The target was a cyclic nucleotide-binding domain protein from Leptospiraceae.

Target sequence: MNFLQLPIWKKIIKKKGTSNPEIIRFLRETSVFGKLKRRTLHEIARLVHVRQYSEGEEIFRQGEAGAGFYMIFDGKVAIRSVRDGVELDLAHLDQHSFFGELSLFSEERRTATAIAQEPSTLLGFFQPDLKEIIETKPKIGIEILLSLTGVVVERLQKTNQLLEKAYYKGRQKNA

Starting minibinder sequence: MSKSMRNLEASLLRHFEENKDKSPREALALAAPLVNEYLSAGMSDDDAEEVVQRAVDKMRKARQ

Folding the sequences together gives this model.
């Protein structure tokens, strides 16, 4: 399949600074993939889809079908959601951050909108890419899958930890 | 505090008011999806911890 014909890739333009060595160096600096073996990083670099976004451009909108996640190679992204008619600012992300990874494992729609806050270069990694590597190079696919799963587990554990800590500390009746 | 932190704090305080009929521990447990939403969106662990602690302290004071 010619990925240049997909709607999400119509903005892909060959640019300096997005070569495989630079992408591999970037991946080493991410928390999600930084500990992976060089061979696995090369496969991820081959599979990611480079896109440019202008300031104010939506990367995806709340309610859309999701197909994967993005890493910020350069730039800044805001994550926002609408709840009960009120727009909520959830996070502001910059280089090496990633977002949207739950859509690799779920059929649920995007729960938030991601918006470029300045000219930004993002690396997309999508469910078909993950499926391809699992089928063709399963040992590498397993390494990637374990890294992604680790992020989900860590965030859930952190949520529980923060709530328990706040509950226990508050019980000291400190004022 | 950042705009994200203010939004999380306001959301937590609203949640605690809506669940004022529950014990503090029960109301906290029910807040887990809300906190996870911000962490999953990318809020830093330190920012989330600060906001959660502030909101819990305010909730407990309000219920006394």
């Amino acid at each position: 399949m010619n990925f240049l014909q997909l709607p999400i890739w119509k903005k892909i333009i060959k640019k300096k600074g997005t070569s495989n060595p630079e992408i591999i160096r970037f991946l080493r600096e991410t928390s999600v993939f930084g500990k992976l073996k060089r061979r696995t990083l090369h496969e991820i670099a081959r599979l990611v889809h480079v896109r440019q976004y202008s300031e104010g451009e939506e990367i995806f909108r709340q309610g859309e079908a999701g197909a994967g996640f993005y890493m910020i190679f350069d730039g800044k992204v805001a994550i926002r959601s609408v709840r009960d008619g009120v727009e909520l600012d959830l996070a502001h992300l910059d280089q090496h951050s990633f977002f949207g990874e739950l859509s690799l494992f779920s059929e649920e729609r995007r729960t938030a909108t991601a918006i470029a806050q300045e000219p930004s270069t993002l690396l997309g990694f999508f469910q078909p890419d993950l499926k391809e590597i699992i089928e063709t190079k399963p040992k590498i696919g397993i390494e990637i899958l374990l890294s992604l799963t680790g992020v989900v587990v860590e965030r859930l554990q952190k949520t529980n930890q923060l709530l328990e800590k706040a509950y226990y500390k508050g019980r000291q009746k400190n004022a | 505090m950042s705009k994200s932190m203010r939004n999380l704090e306001a959301s937590l305080l609203r949640h605690f008011e809506e669940n004022k009929d529950k014990s503090p521990r029960e109301a906290l447990a029910l807040a887990a999806p809300l906190v996870n939403e911000y962490l999953s969106a990318g809020m830093s662990d330190d920012d989330a911890e600060e906001v959660v602690q502030r909101a819990v302290d305010k909730m407990r004071k309000a219920r006394q």

All structures and effects on binding are computed estimates, not measurements.

The first candidate, Y38Q, was predicted to hurt binding severely, leaving the starting design as the incumbent. Y38, in the binder's second helix, had rested against target L90, whereas the variant could not be placed reliably on the target. Glutamine probably made a poor replacement for an aromatic ring beside this nonpolar strand residue.

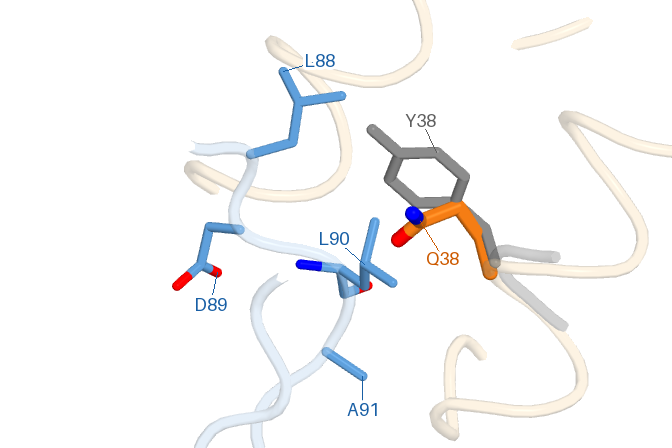
Y38Q laid onto the incumbent's pose near target L88, D89, L90 and A91, with the old side chain in gray, the new one in orange and target residues in blue. Throughout, dashed lines are the polar contacts of just the one model drawn; a bond that most other predictions lack is treated as absent in the text.

The Y38V variant lost much of its predicted affinity. The tyrosine's contact with target L90 again gave way to an uncertain binding mode. Because valine is nonpolar but short, the result suggested that hydrophobicity alone was insufficient and that the ring's reach or shape mattered.

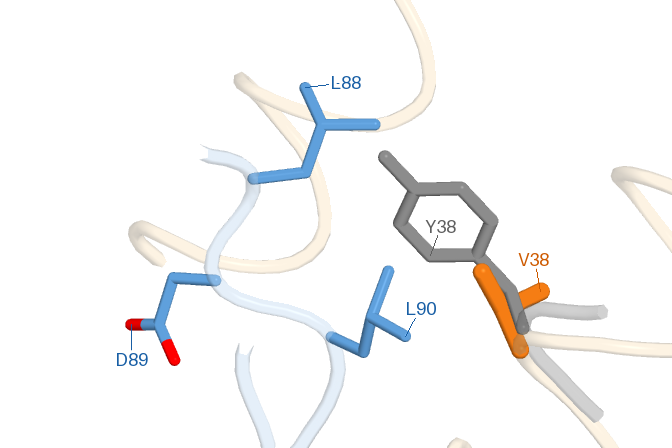
Y38V with target L88, D89 and L90.

With N36I, modelled affinity for the target worsened sharply. N36, in binder helix 2, had lain against target T159 and hydrogen-bonded to it, and the variant yielded no dependable complex. The loss of that bond or an awkward fit of the β-branched side chain could have been responsible.

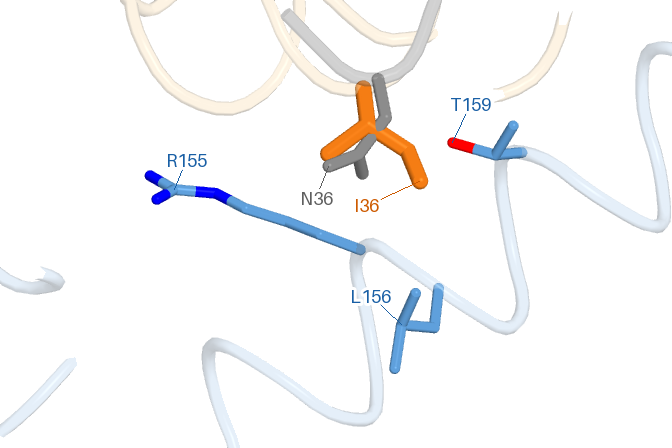
N36I beside target R155, L156 and T159.

For this binder, R25A+Y38R was predicted to hinder binding greatly. In the incumbent, R25 touched target Y167 and Y38 touched target L90, but the candidate's position was too uncertain to assign new contacts. The earlier substitutions of Y38 made loss of the tyrosine a plausible cause, although the effect of R25A was not isolated.

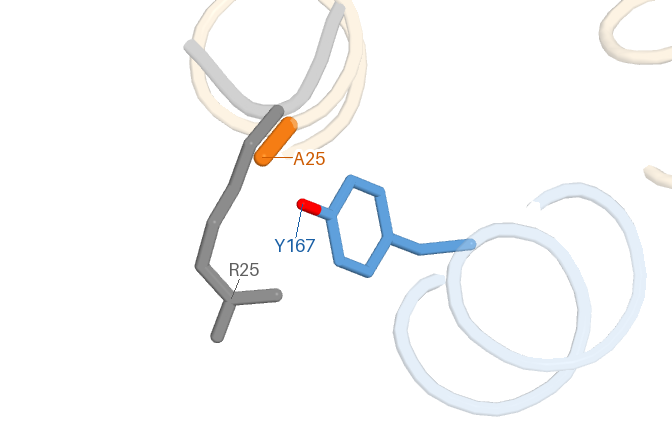
R25A laid onto the incumbent's pose next to target Y167.

Following N36P, the binder was expected to bind far more weakly. No reliable arrangement replaced the one in which N36 bonded to target T159. Proline lacks both the asparagine's side-chain amide and a backbone hydrogen-bond donor, so it may have distorted helix 2 as well as removing the contact.

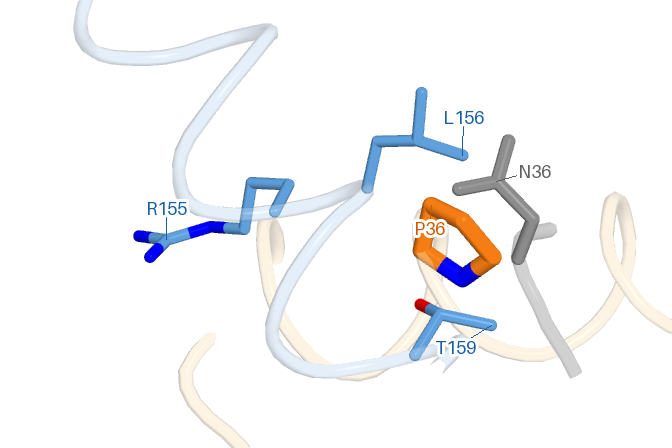
N36P with target R155, L156 and T159.

S11F appeared to hurt binding in the prediction. S11, in binder helix 1, had only grazed target L88, while phenylalanine lay against both V86 and L88. Binder N7 gained a hydrogen bond to the backbone of target E87, but binder S4 lost its contacts with target L90 and formed a new bond to D89. The bulky ring may have shifted the helix along the target strand at a net cost.

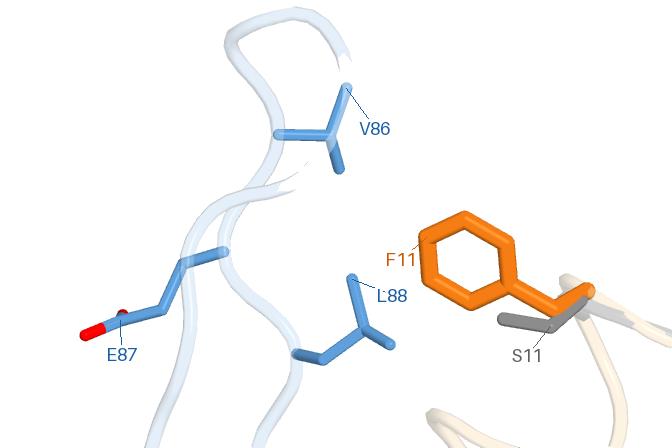
S11F near target V86, E87 and L88.

The A32L variant roughly kept its predicted affinity and was not carried forward. Alanine in binder helix 2 had scarcely reached target T159 and L163, whereas leucine contacted both, along with N160. The extra contact brought no evident benefit, perhaps because part of the covered surface was polar.

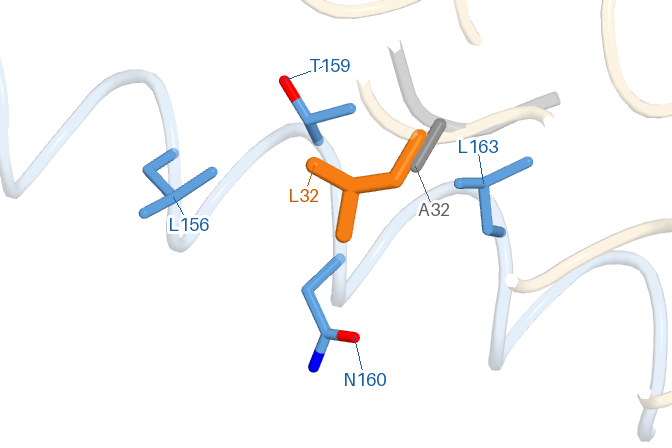
A32L among target L156, T159, N160 and L163.

With L39Q+E49Y, computed affinity fell steeply. Binder L39 had sat against target K158 and T159, while E49, in binder helix 3, had touched target L162 and formed a salt bridge with K165. The candidate had no trustworthy placement. A nonpolar side chain and a charged one were replaced together, so neither substitution could be blamed alone.

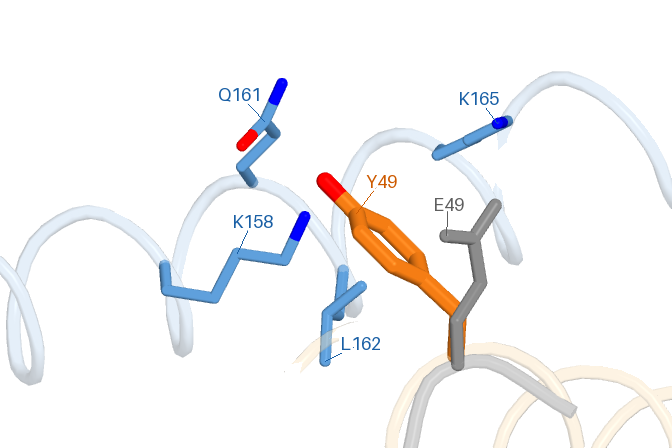
E49Y laid onto the incumbent's pose near target K158, Q161, L162 and K165.

S4P helped predicted binding, and this candidate became the incumbent. Serine had hydrogen-bonded to target D89 and to the backbone of L90 and A91. Proline instead lay along the target strand from D89 to H92, and elsewhere binder L39 gained a backbone hydrogen bond to target R155. Proline is often tolerated at the start of a helix, where its compact ring may have fitted the strand well enough to outweigh the lost bonds.

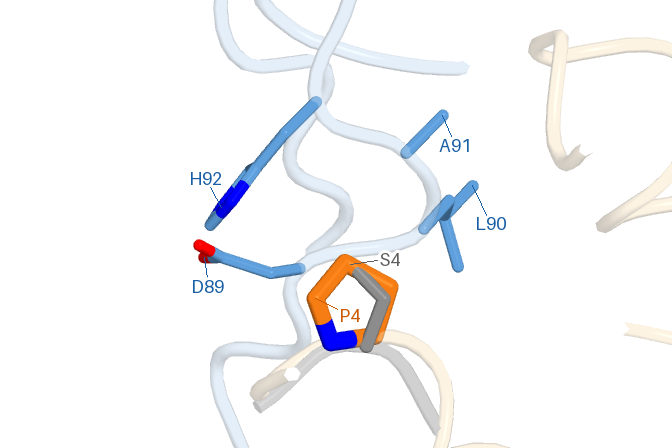
S4P alongside target D89, L90, A91 and H92.

Following E49A, the binder was predicted to bind about as strongly as before, and the incumbent stayed. Alanine gave up the salt bridge to target K165 and most of the contact with L162. A salt bridge between binder D57 and target K173 also disappeared. These charge pairs apparently contributed little, as is common when such pairs are exposed to water.

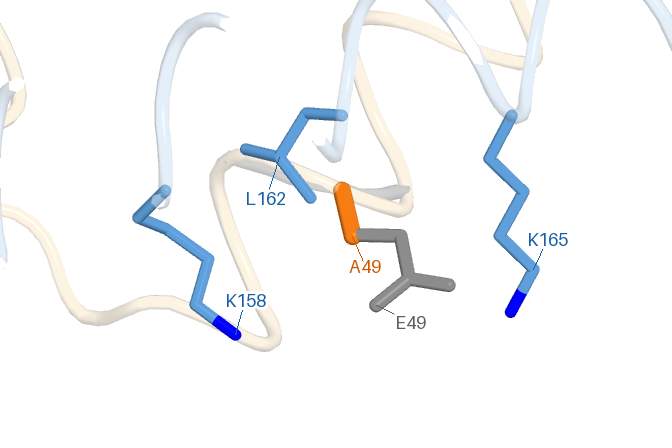
E49A with target K158, L162 and K165.

E37N was predicted to hurt binding. E37, in binder helix 2, had formed a salt bridge with target R83 and leaned on L90. The shorter, neutral asparagine lost the bridge and hardly reached L90, and a new salt bridge between binder K3 and target D89 did not make up the difference. Both charge and length seemed useful here.

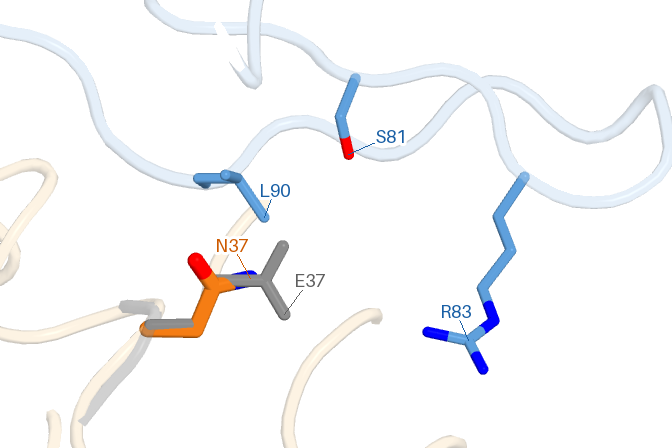
E37N near target S81, R83 and L90.

The R60F variant gained predicted affinity and became the incumbent, retaining S4P. Arginine, late in binder helix 3, had touched target G170 and hydrogen-bonded to the backbone of Y167. Phenylalanine spread over target Y167, G170, R171 and N174, while binder Q53 gained a hydrogen bond to the backbone of target A166 and binder D57 settled against target K173. Glycine leaves a shallow hollow on a helix, which the flat ring plausibly filled.

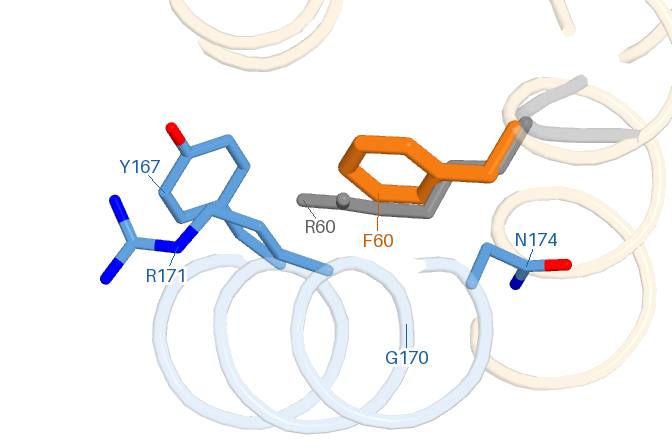
R60F with target Y167, G170, R171 and N174.

With Q64K, modelled affinity was essentially maintained, and the substitution was not adopted. The binder's terminal glutamine had hydrogen-bonded to the side chain and backbone of target N174, whereas lysine merely rested against that residue. Bonds made by a presumably mobile chain end seemed to be worth little.

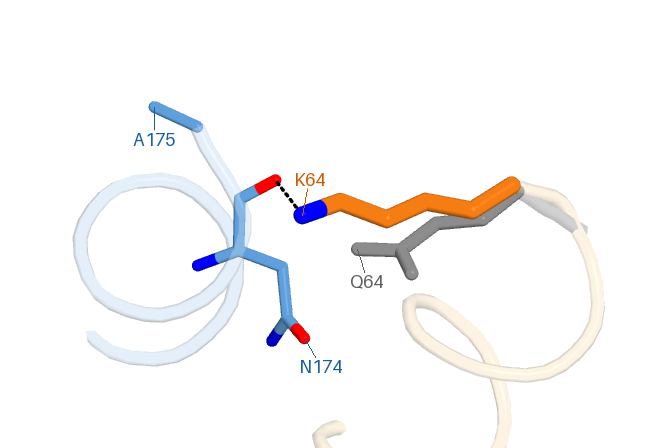
Q64K beside target N174 and A175.

For this binder, P4H hindered predicted binding. Histidine touched the same target stretch as proline, D89 to H92, although binder E37 lost its contact with target L90. The local contacts did not explain the decline, which might have reflected the loss of proline's rigidity or a small displacement by the larger ring.

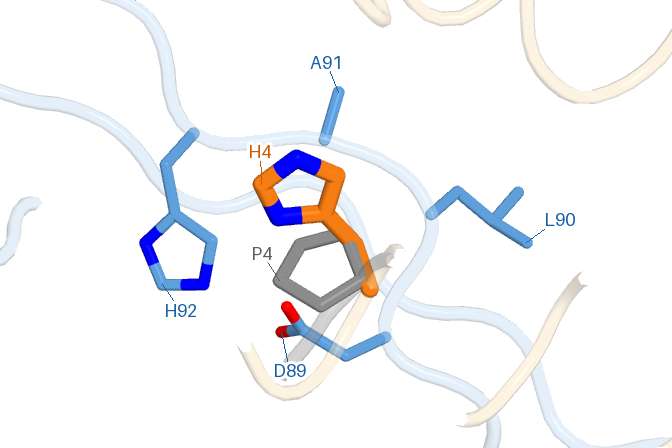
P4H alongside target D89, L90, A91 and H92.

Following N7Q, the binder was expected to bind much more weakly. N7, in helix 1, had touched target L88 and hydrogen-bonded to the backbone of D89. Glutamine kept both interactions and added contact with D89, so the contacts did not account for the large loss. One possibility was that the longer side chain made the same bond only under strain.

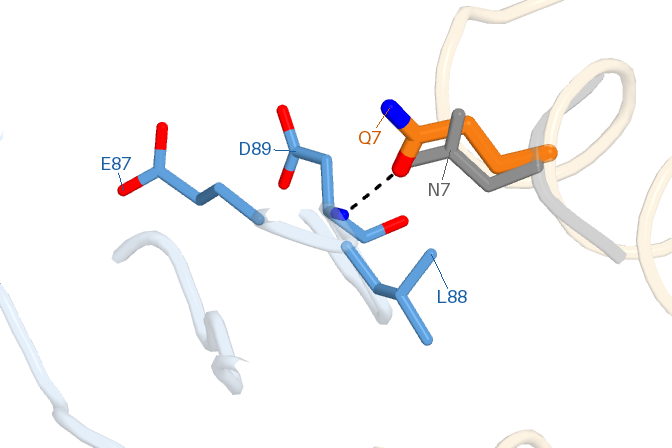
N7Q near target E87, L88 and D89.

F60I seemed to hurt binding in the computed complex. Isoleucine remained against target G170 and N174 but no longer reached Y167 or R171, and a new contact between binder V52 and target L163 did not compensate. This supported the inference that the site rewarded a broad aromatic face more than nonpolar character alone.

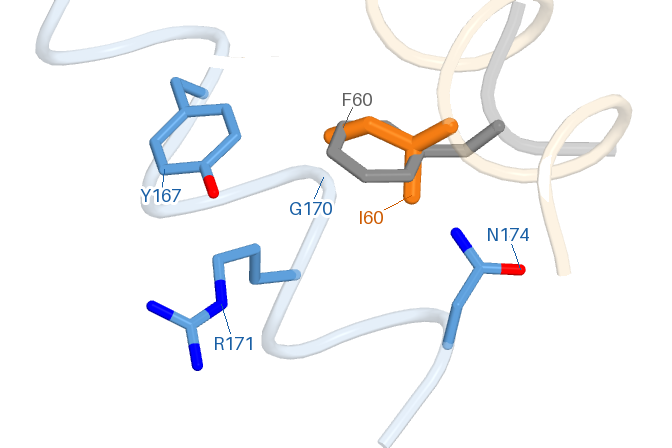
F60I with target Y167, G170, R171 and N174.

The L39R variant held about the same predicted affinity and did not replace the incumbent. Leucine had contacted target K158 and T159 and made a backbone hydrogen bond to R155, whereas arginine simply lay against R155. Binder S40 also lost its backbone bond to that residue. The long aliphatic stem of arginine may have stood in for leucine, which was evidently not essential.

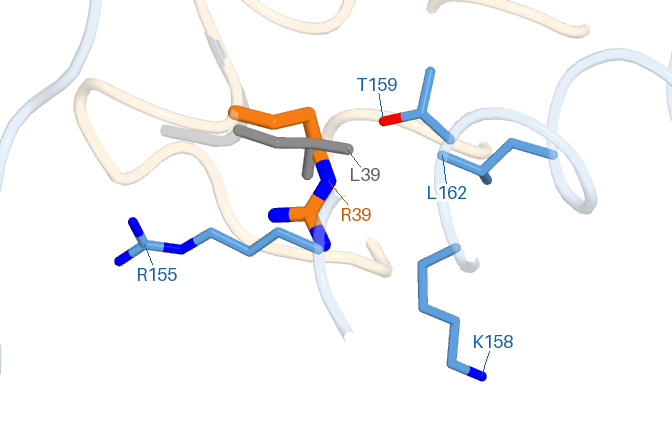
L39R among target R155, K158, T159 and L162.

With S11E+N36F, computed affinity improved, and both substitutions joined S4P and R60F in the incumbent. Where serine had only brushed target L88, E11 lay against it and formed a salt bridge with target R83. F36 exchanged the hydrogen bond to target T159 for contact with R155 and L156, and binder S40 lost its backbone bond to R155. The gain could have come from the new charge pair, from the ring covering nonpolar surface on the target helix, or from both, since neither substitution was tested alone. The bond to T159 was dispensable in this setting, which suggested that isoleucine and proline had fared badly because of their shape or their effect on the helix.

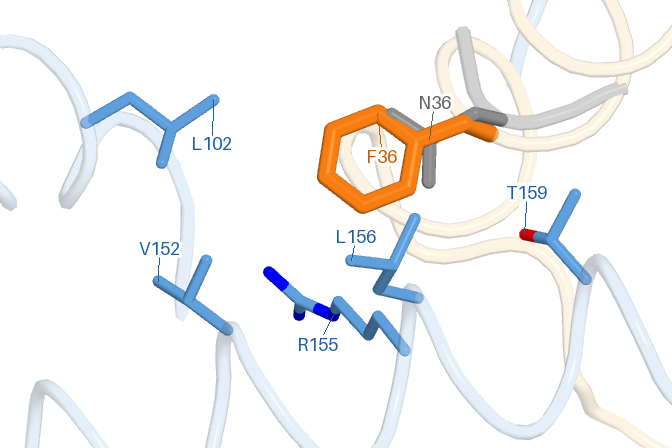
N36F near target L102, V152, R155, L156 and T159.

V56L was predicted to hinder binding and was not retained. Valine in binder helix 3 had sat against target A166. Leucine reached Y167 as well, but binder Q53 lost its hydrogen bond to the backbone of target A166. The larger side chain may have held the binder and target helices slightly apart.

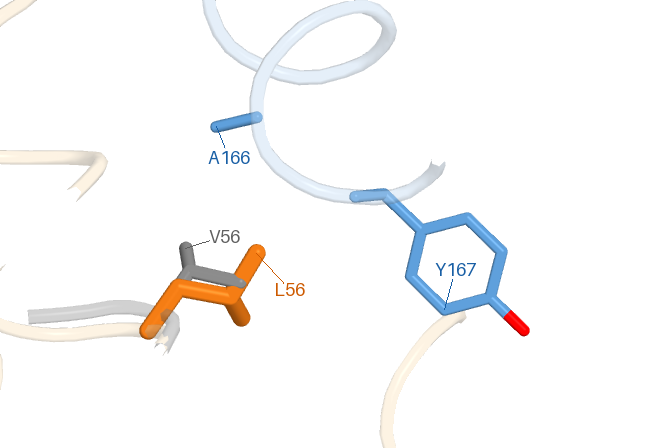
V56L beside target A166 and Y167.

The best design overall carried S4P+S11E+N36F+R60F. Its predicted binding was far better than that of the starting design, and its interface was modelled with confidence.

Final sequence: MSKPMRNLEAELLRHFEENKDKSPREALALAAPLVFEYLSAGMSDDDAEEVVQRAVDKMFKARQ

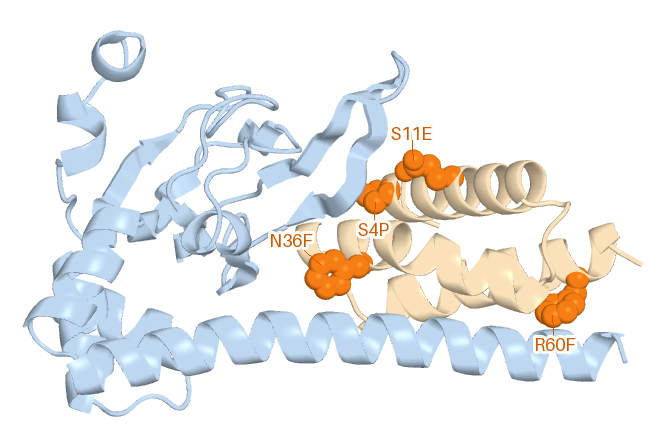
The whole final complex, with the target in pale blue, the binder in pale orange and the side chains that differ from the start as orange spheres.

Taken together, the predictions favored a binder that engaged both the target's strands around R83 and L88 to H92 and its helix from R155 to N174. Against the strands, they favored proline at binder position 4, a short asparagine at 7 to bond with the backbone of target D89, tyrosine at 38 beside target L90, and glutamate at 37 to pair with target R83. Against the helix, they favored an aromatic ring at binder position 60 over target G170 and a compact valine at 56 next to target A166. Glutamate at 11 and phenylalanine at 36 were favored as a pair, one on each surface.

Binder positions 32, 39, 49 and 64 tolerated the single substitutions tried, without predicted gain. The predictions argued against replacing the binder's Y38, lengthening N7 or V56, and exchanging E37 for a shorter neutral residue. They also disfavored histidine at 4, phenylalanine at 11, isoleucine or proline at 36, and isoleucine at 60. Additional contact alone was a poor guide, because several larger side chains touched more of the target while leaving predicted binding unchanged or weaker.